The target is a bacterial RimI-like enzyme, annotated as a ribosomal protein S18 acetylase: MTIRIRPYASHDWDFLAHIHDRARLDELRLSVGLNAFRTLAQTAQGEGLFDGQLYVAEQDERIVGFIAADEGEITWLYVDPDHYRQGVGRALLRHVLITAKGGMSTSVLDGNDPALQLYLSEGFKIIETREGTLQGLDGVRARGHILARRFSF

The starting design is a 68-residue minibinder: MSEDELLRAALFFDPALTPRARAVYDEVRAEFEAKYGVRFDPDNPFGPNGNFYYRNKLLREVLRRLEE

A model of the two together, with the target as the first chain:
Amino acid sequence: MTIRIRPYASHDWDFLAHIHDRARLDELRLSVGLNAFRTLAQTAQGEGLFDGQLYVAEQDERIVGFIAADEGEITWLYVDPDHYRQGVGRALLRHVLITAKGGMSTSVLDGNDPALQLYLSEGFKIIETREGTLQGLDGVRARGHILARRFSF
Amino acid sequence: MSEDELLRAALFFDPALTPRARAVYDEVRAEFEAKYGVRFDPDNPFGPNGNFYYRNKLLREVLRRLEE
């Protein structure tokens, strides 16, 4: 099955929101819990979804994932839960890595092992682990990893 | 950002920063707090969605201005 990566277009919005709002729940379930859930509509503008590069993955004429990157940082990466473990996340990630002018960084909440393993398998390393609480959600504790990948070429 | 750039950026929360670096940090922090409605706390770097997006954005802009 062929995964095509292309730039985001405004008509993709509803598909991105649908993917995010389902996949984020899986991420939170593994990490800080569902009380932290906010929709893509609530967070996209304020957390820079559109501030840099934004790509979508297509498979069988369906949007199945997306990735955002800004200034050498991967800021968003989500895959449709119905298309997990089909190489979608890796295809998106490699597309961004190919266009990188230098090293790349990202972060992963502790407990989100599928995402962590994807990044590690593509040459990222954990360079820092931080603990704290989520801003605006008093009492919700978080542990997160900052990952970095050196520029290879 | 490279691994080295990220490690250097983490040091900007260090109170021993030069007066220039601290001034740039305070300026960018105030601008970003106003722009994004978030608070920057070096001891608690998580934003409202449990990532380091705002922290990393702040530090990247500080580094950019210091290189000017």

On the target, the site has an acidic side, formed by E47, D51, D70, E71 and E73, and a stretch of strands carrying S107, E128, R130 and I146, with a loop around Q135 nearby. The binder approaches mainly through its third helix and the long loop before it. Every structure and outcome here is computed rather than measured. Each design is made from the running best and compared with it, and all replacements are in the binder.

## Design 1

M1->I with F52->L is predicted to be deleterious. Binder M1 only grazes the target, whereas loop residue F52 lies against target S107, R130, G144 and I146. The variant cannot be placed reliably, so neither replacement can be singled out.

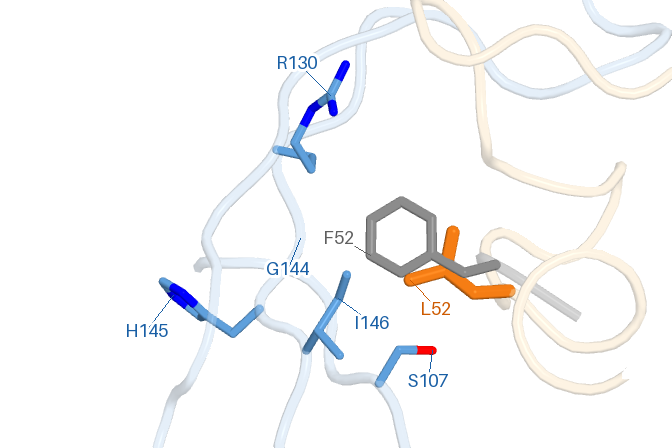
F52->L near target S107, R130 and I146, with the old side chain gray, the new one orange and target residues blue. Dashes in these pictures mark polar contacts in a single prediction; some don't hold up in repeat predictions, and the text doesn't count them.

## Design 2

With N56->Q, predicted affinity decreases sharply. From the third helix, N56 hydrogen bonds to target E73. Glutamine offers the same amide, yet no convincing complex emerges, suggesting that the extra methylene spoils a close fit.

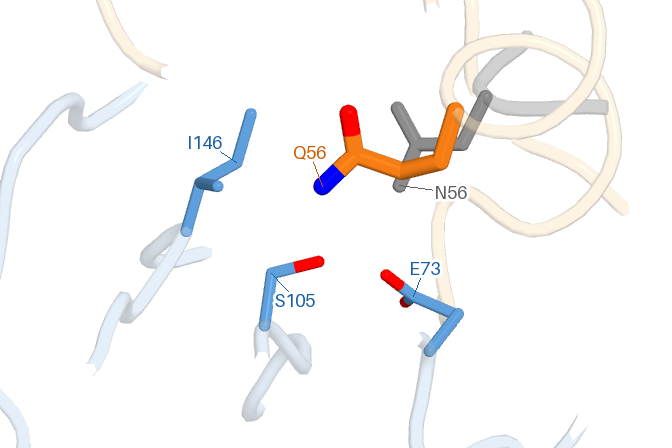
N56->Q beside target E73, S105 and I146.

## Design 3

The calculation disfavors E3->A, D43->E, F46->M and R55->H together. The pose shifts, and salt bridges from binder E3 and R55 to target K125 and E128 disappear. Loop residue F46 spreads across target R130 to G132, L134 and A142 to G144, while methionine reaches only L134 and A142. Either loss could contribute.

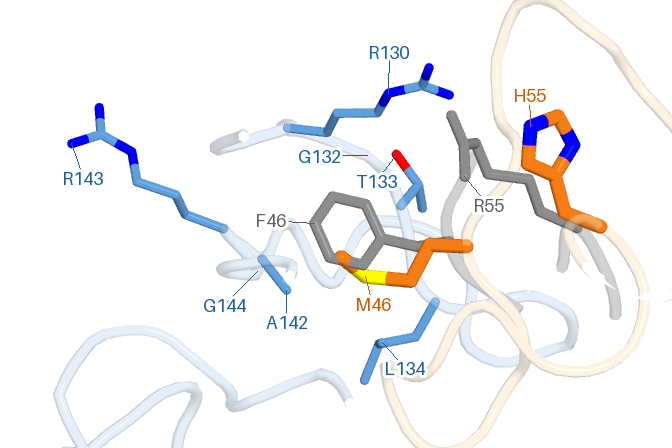
F46->M and R55->H with target R130, L134 and A142.

## Design 4

F12->D with Y54->R is predicted to boost binding. In the third helix, Y54 hydrogen bonds to the backbone of target G46; arginine instead forms a salt bridge with target E47 and a hydrogen bond to Q135. That complementarity is the likelier explanation, since binder position 12 makes no consistent contact, although the pose also shifts. Both replacements enter the running best.

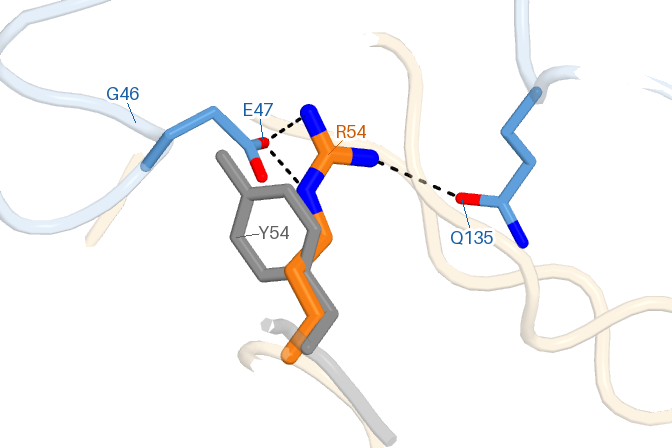
Y54->R near target G46, E47 and Q135.

## Design 5

G47->S is predicted to be neutral. Serine gives the binder loop a hydrogen bond to target E47, but binder P48 and R54 no longer press against that glutamate. The changes may cancel, and the running best keeps glycine.

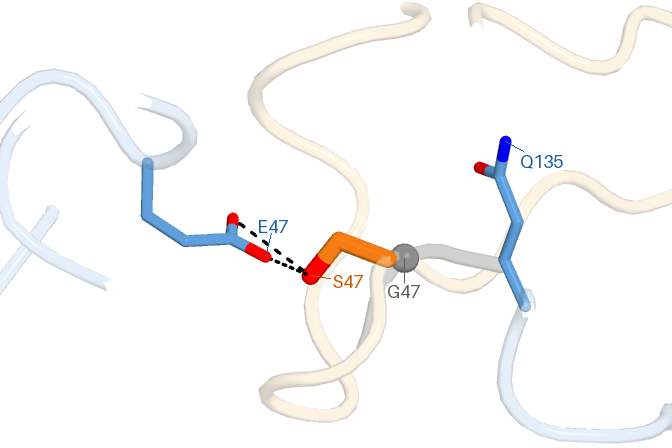
G47->S beside target E47 and Q135.

## Design 6

Predicted affinity increases with K35->S, which is carried forward. This second-helix lysine only brushes target Q45, and serine has no regular partner. Elsewhere, binder V38 and R39 engage target Q135, while binder K57 loses salt bridges to target D70 and E71. The benefit seems indirect.

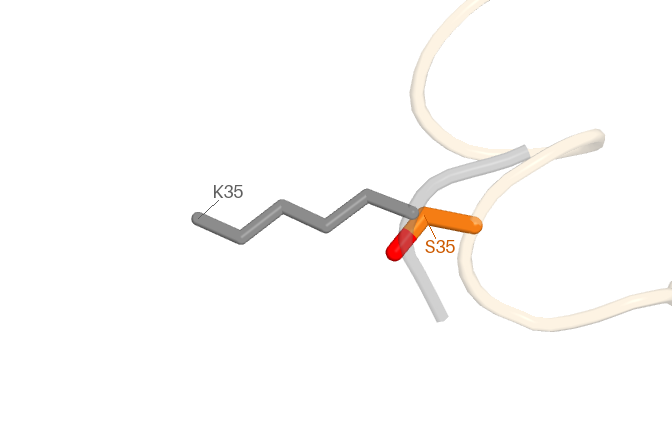
K35->S, with the old binder overlaid on the new pose and no target residue close enough to draw.

## Design 7

R54->A is predicted to be severely damaging. Alanine reaches neither target E47 nor Q135, so the salt bridge and hydrogen bond both go. This single replacement supports the value of a long, positive side chain here.

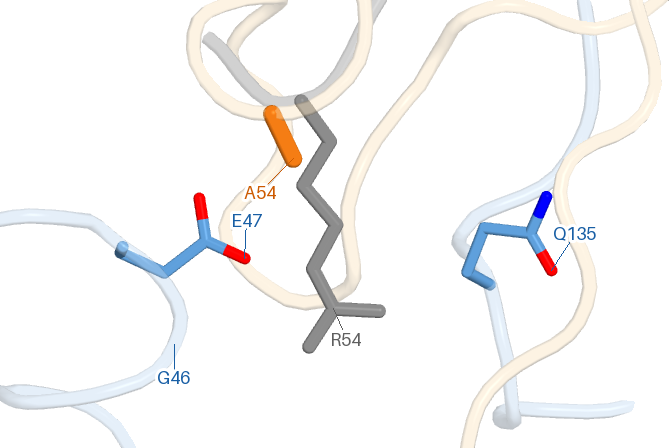
R54->A with target G46, E47 and Q135.

## Design 8

The pair L7->R and R60->N is strongly disfavored by the calculation. In a shifted pose, binder R7 meets target F153. In the third helix, N60 hydrogen bonds to target E71 but gives up the arginine's salt bridge with E73. Removing positive charge from this acidic edge is a plausible cost, though it is not tested alone.

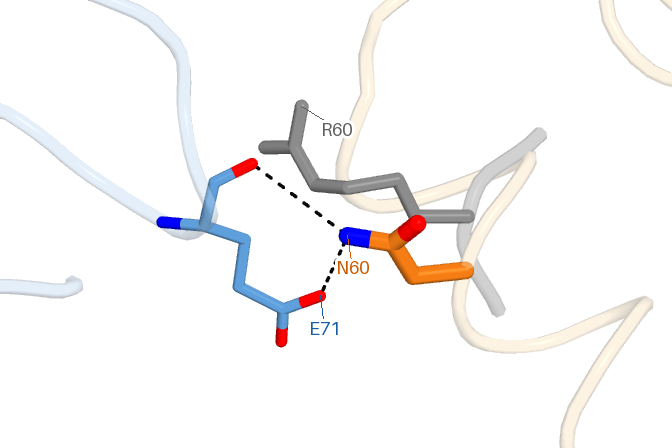
R60->N near target E71, with the old binder overlaid on the new pose.

## Design 9

P48->K with N49->K is predicted to diminish binding greatly. Binder P48 rests against target E47, and N49 touches target T43 while its backbone hydrogen bonds to R24. The variant has no dependable pose. Two long, flexible lysines may disrupt the loop's shape, despite the acidic surface nearby.

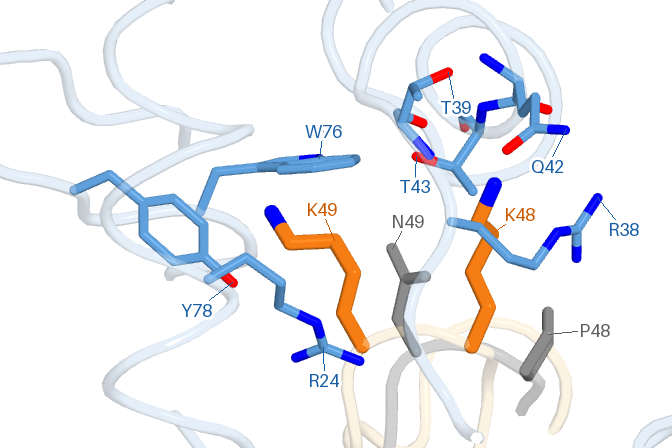
P48->K and N49->K overlaid on the earlier pose, near target R24, T43 and W76.

## Design 10

Together, L7->R, S35->K, D41->T and G47->S are predicted to be advantageous. None of the new side chains makes more than glancing contact. Elsewhere, binder D43 gains backbone hydrogen bonds with target T133, and binder D4 pairs with target R150. Credit cannot be assigned, but all four enter the running best, restoring the original K35.

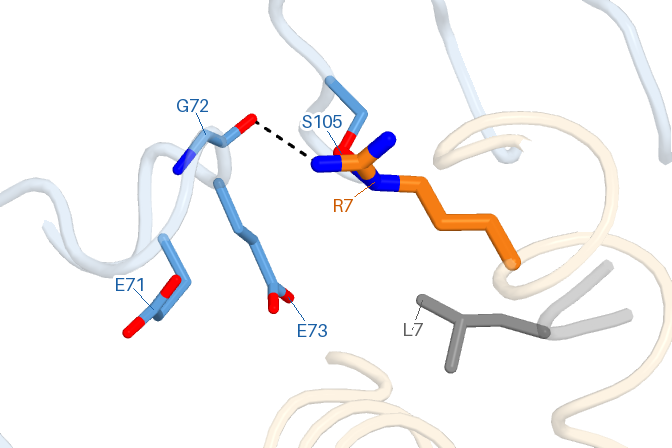
L7->R with target E71, E73 and S105, the old binder overlaid on the new pose.

## Design 11

Predicted affinity decreases markedly with D4->T, R7->M, R39->Y and F52->L. Binder position 4 loses its salt bridge to target R150, and binder V38 and F40 leave target Q135. L52 retains the phenylalanine's partners, target S107, R130 and I146, so leucine can occupy this spot, though perhaps less fully.

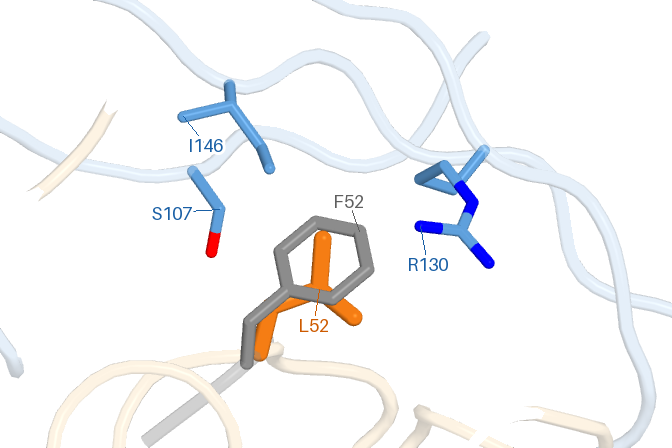
F52->L against target S107, R130 and I146.

## Design 12

R22->Q with R55->F is predicted to be beneficial, and both are carried forward. Neither new side chain holds a target contact, so the explanation is probably indirect. The first helix changes partners: binder D4 leaves target R150, and binder R7 settles against target I146. In this model, binder R7 and D12 form salt bridges with target E128 and R130, respectively.

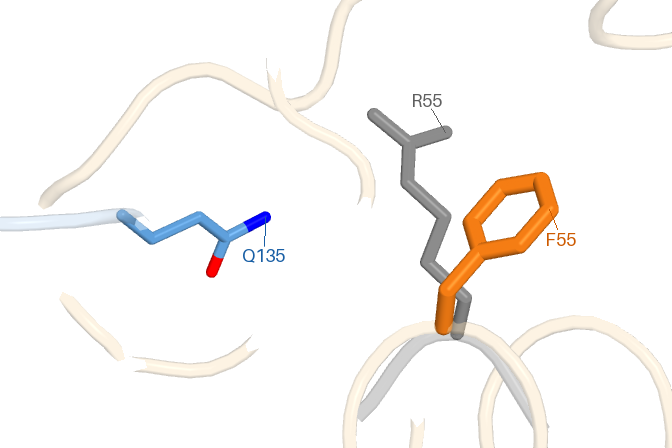
R55->F near target Q135.

## Design 13

R39->T is predicted to be highly deleterious. This loop arginine only skims target Q135, and threonine makes no lasting contact. Binder N51 loses its hydrogen bond to the backbone of target T75, hinting at a change in loop shape, but the contacts hardly explain so large an effect.

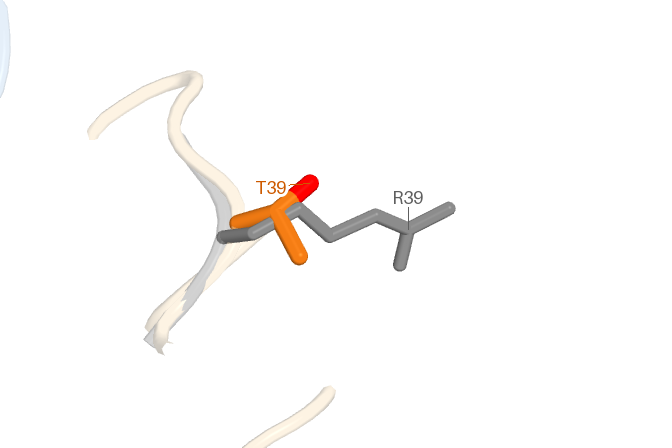
R39->T, with no target residue close enough to draw.

## Design 14

The calculation strongly disfavors R7->K with Y53->N. Lysine fails to keep the arginine's salt bridge to target E128. In the third helix, Y53 lies against target E47, G48 and T75 and hydrogen bonds to D51 and D70; the smaller asparagine engages only E73 and T75. Tyrosine's broad ring and distant hydroxyl seem well suited to this acidic patch, though both replacements may matter.

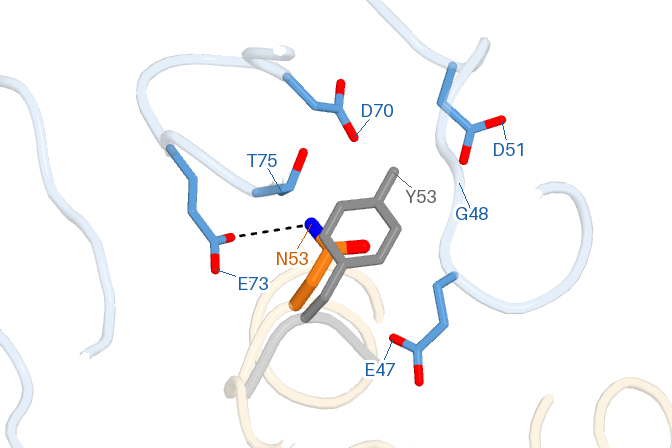
Y53->N among target E47, D51, D70, E73 and T75.

## Design 15

P48->A with N49->S is predicted to diminish binding substantially. Both new residues hydrogen bond to target E47, but the original pair's packing against target E47, W76 and Q135 is lost. Binder R54 also loses its bonds to target E47 and Q135, suggesting that this turn helps position the arginine.

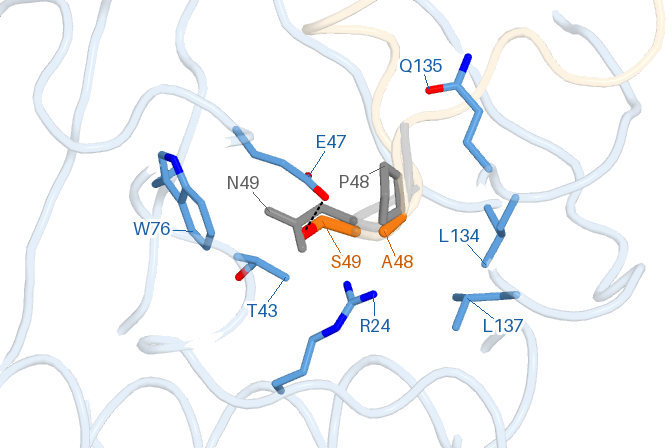
P48->A and N49->S near target R24, E47, W76 and Q135.

## Design 16

With L11->Y, D12->E, N44->D and P48->N, predicted affinity decreases steeply. Binder L11 and D12 both meet target R130, while binder N44 and P48 flank target Q135. The first helix and loop change together, and without a trustworthy pose their effects cannot be separated.

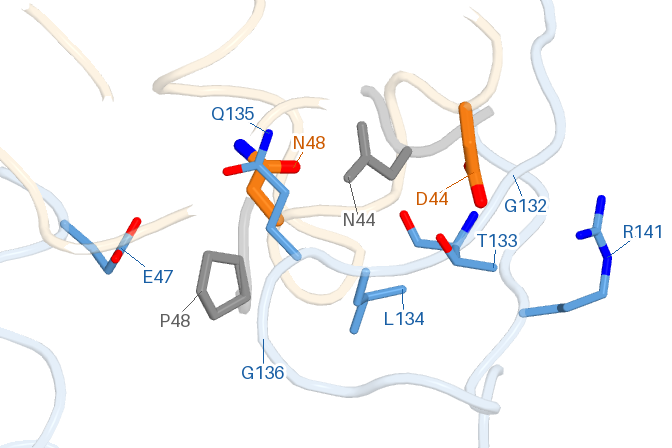
N44->D and P48->N overlaid on the earlier pose, near target E47, T133 and Q135.

## Design 17

D12->Y, F40->S, P45->R and R60->Y are collectively predicted to be very damaging. They remove the charges that pair with target R130 and E73, a ring lying against target Q135, and a loop proline. Any of these could matter, and the variant's placement is too uncertain to tell.

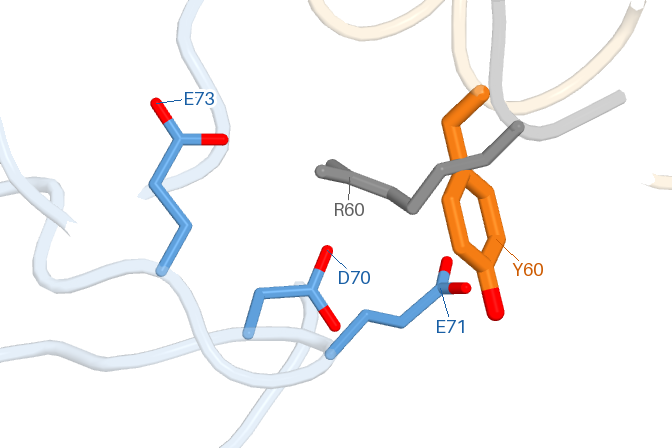
R60->Y overlaid on the earlier pose, beside target D70, E71 and E73.

## Design 18

The combination D4->E, R8->E, D43->A and R54->L is heavily disfavored by the calculation. The new glutamates find no stable partners. Binder A43 loses the aspartate's salt bridge to target R141 and its backbone bonds with T133. Leucine, like alanine earlier, cannot reproduce the bonds from binder R54 to target E47 and Q135.

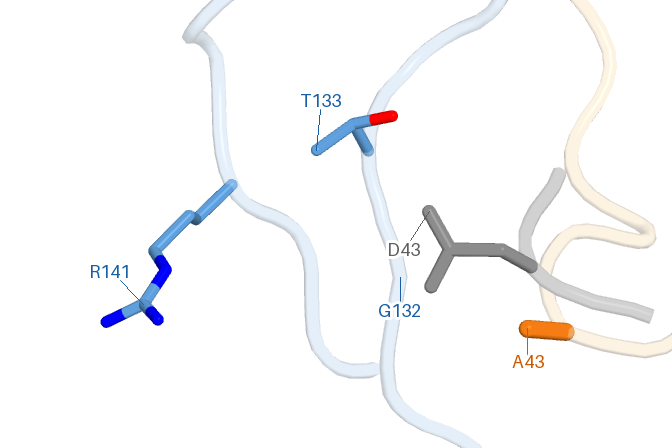
D43->A near target G132, T133 and R141.

## Design 19

P45->S is predicted to diminish binding considerably. Both residues only graze target T133, yet binder R7 leaves target E128 and I146 for E71 and G72. Proline restricts the backbone, so it may hold the loop in a shape that also seats the first helix.

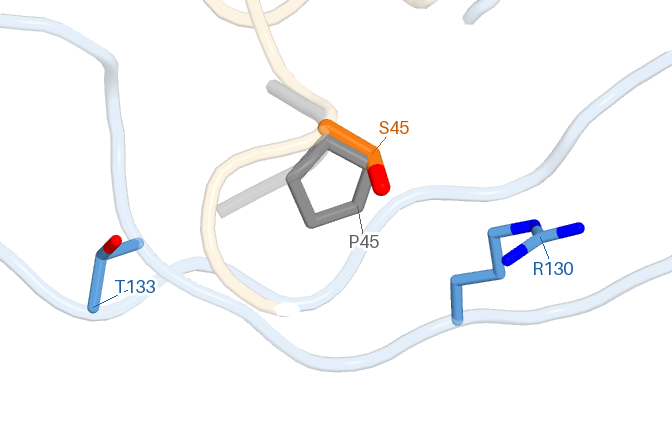
P45->S beside target R130 and T133.

## What the predictions favor

The overall best is design 12: MSEDELRRAALDFDPALTPRAQAVYDEVRAEFEAKYGVRFTPDNPFSPNGNFYRFNKLLREVLRRLEE

It carries L7->R, F12->D, R22->Q, D41->T, G47->S, Y54->R and R55->F. Its predicted affinity is far higher than the start's, and its interface is modelled with confidence.

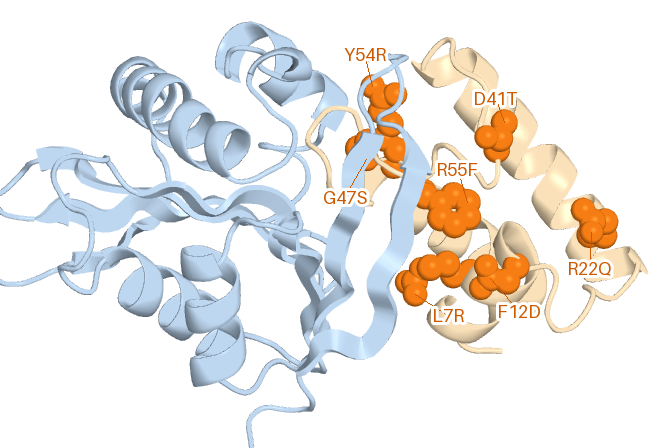
The final complex, with the target pale blue, the binder pale orange and side chains that differ from the start as orange spheres.

Against the target's acidic side, the predictions favor long positive side chains and well-placed hydrogen bond donors. The clearest cases are binder R54, bridging target E47 and Q135, and the short amide of binder N56 at target E73. Binder Y53 and R60 also suit this surface, although they are only replaced in combinations.

Along the target's strands, the models favor aromatic rings at binder positions 46 and 52, with binder R7 and D12 complementing target E128 and R130, and binder D43 pairing with target R141. That support also comes from combined replacements.

The calculations argue against lengthening binder N56, removing the charge of R54, or disturbing the loop at R39, P45 and the P48–N49 pair. Even residues that scarcely reach the target appear to matter there, probably by holding their neighbors in place.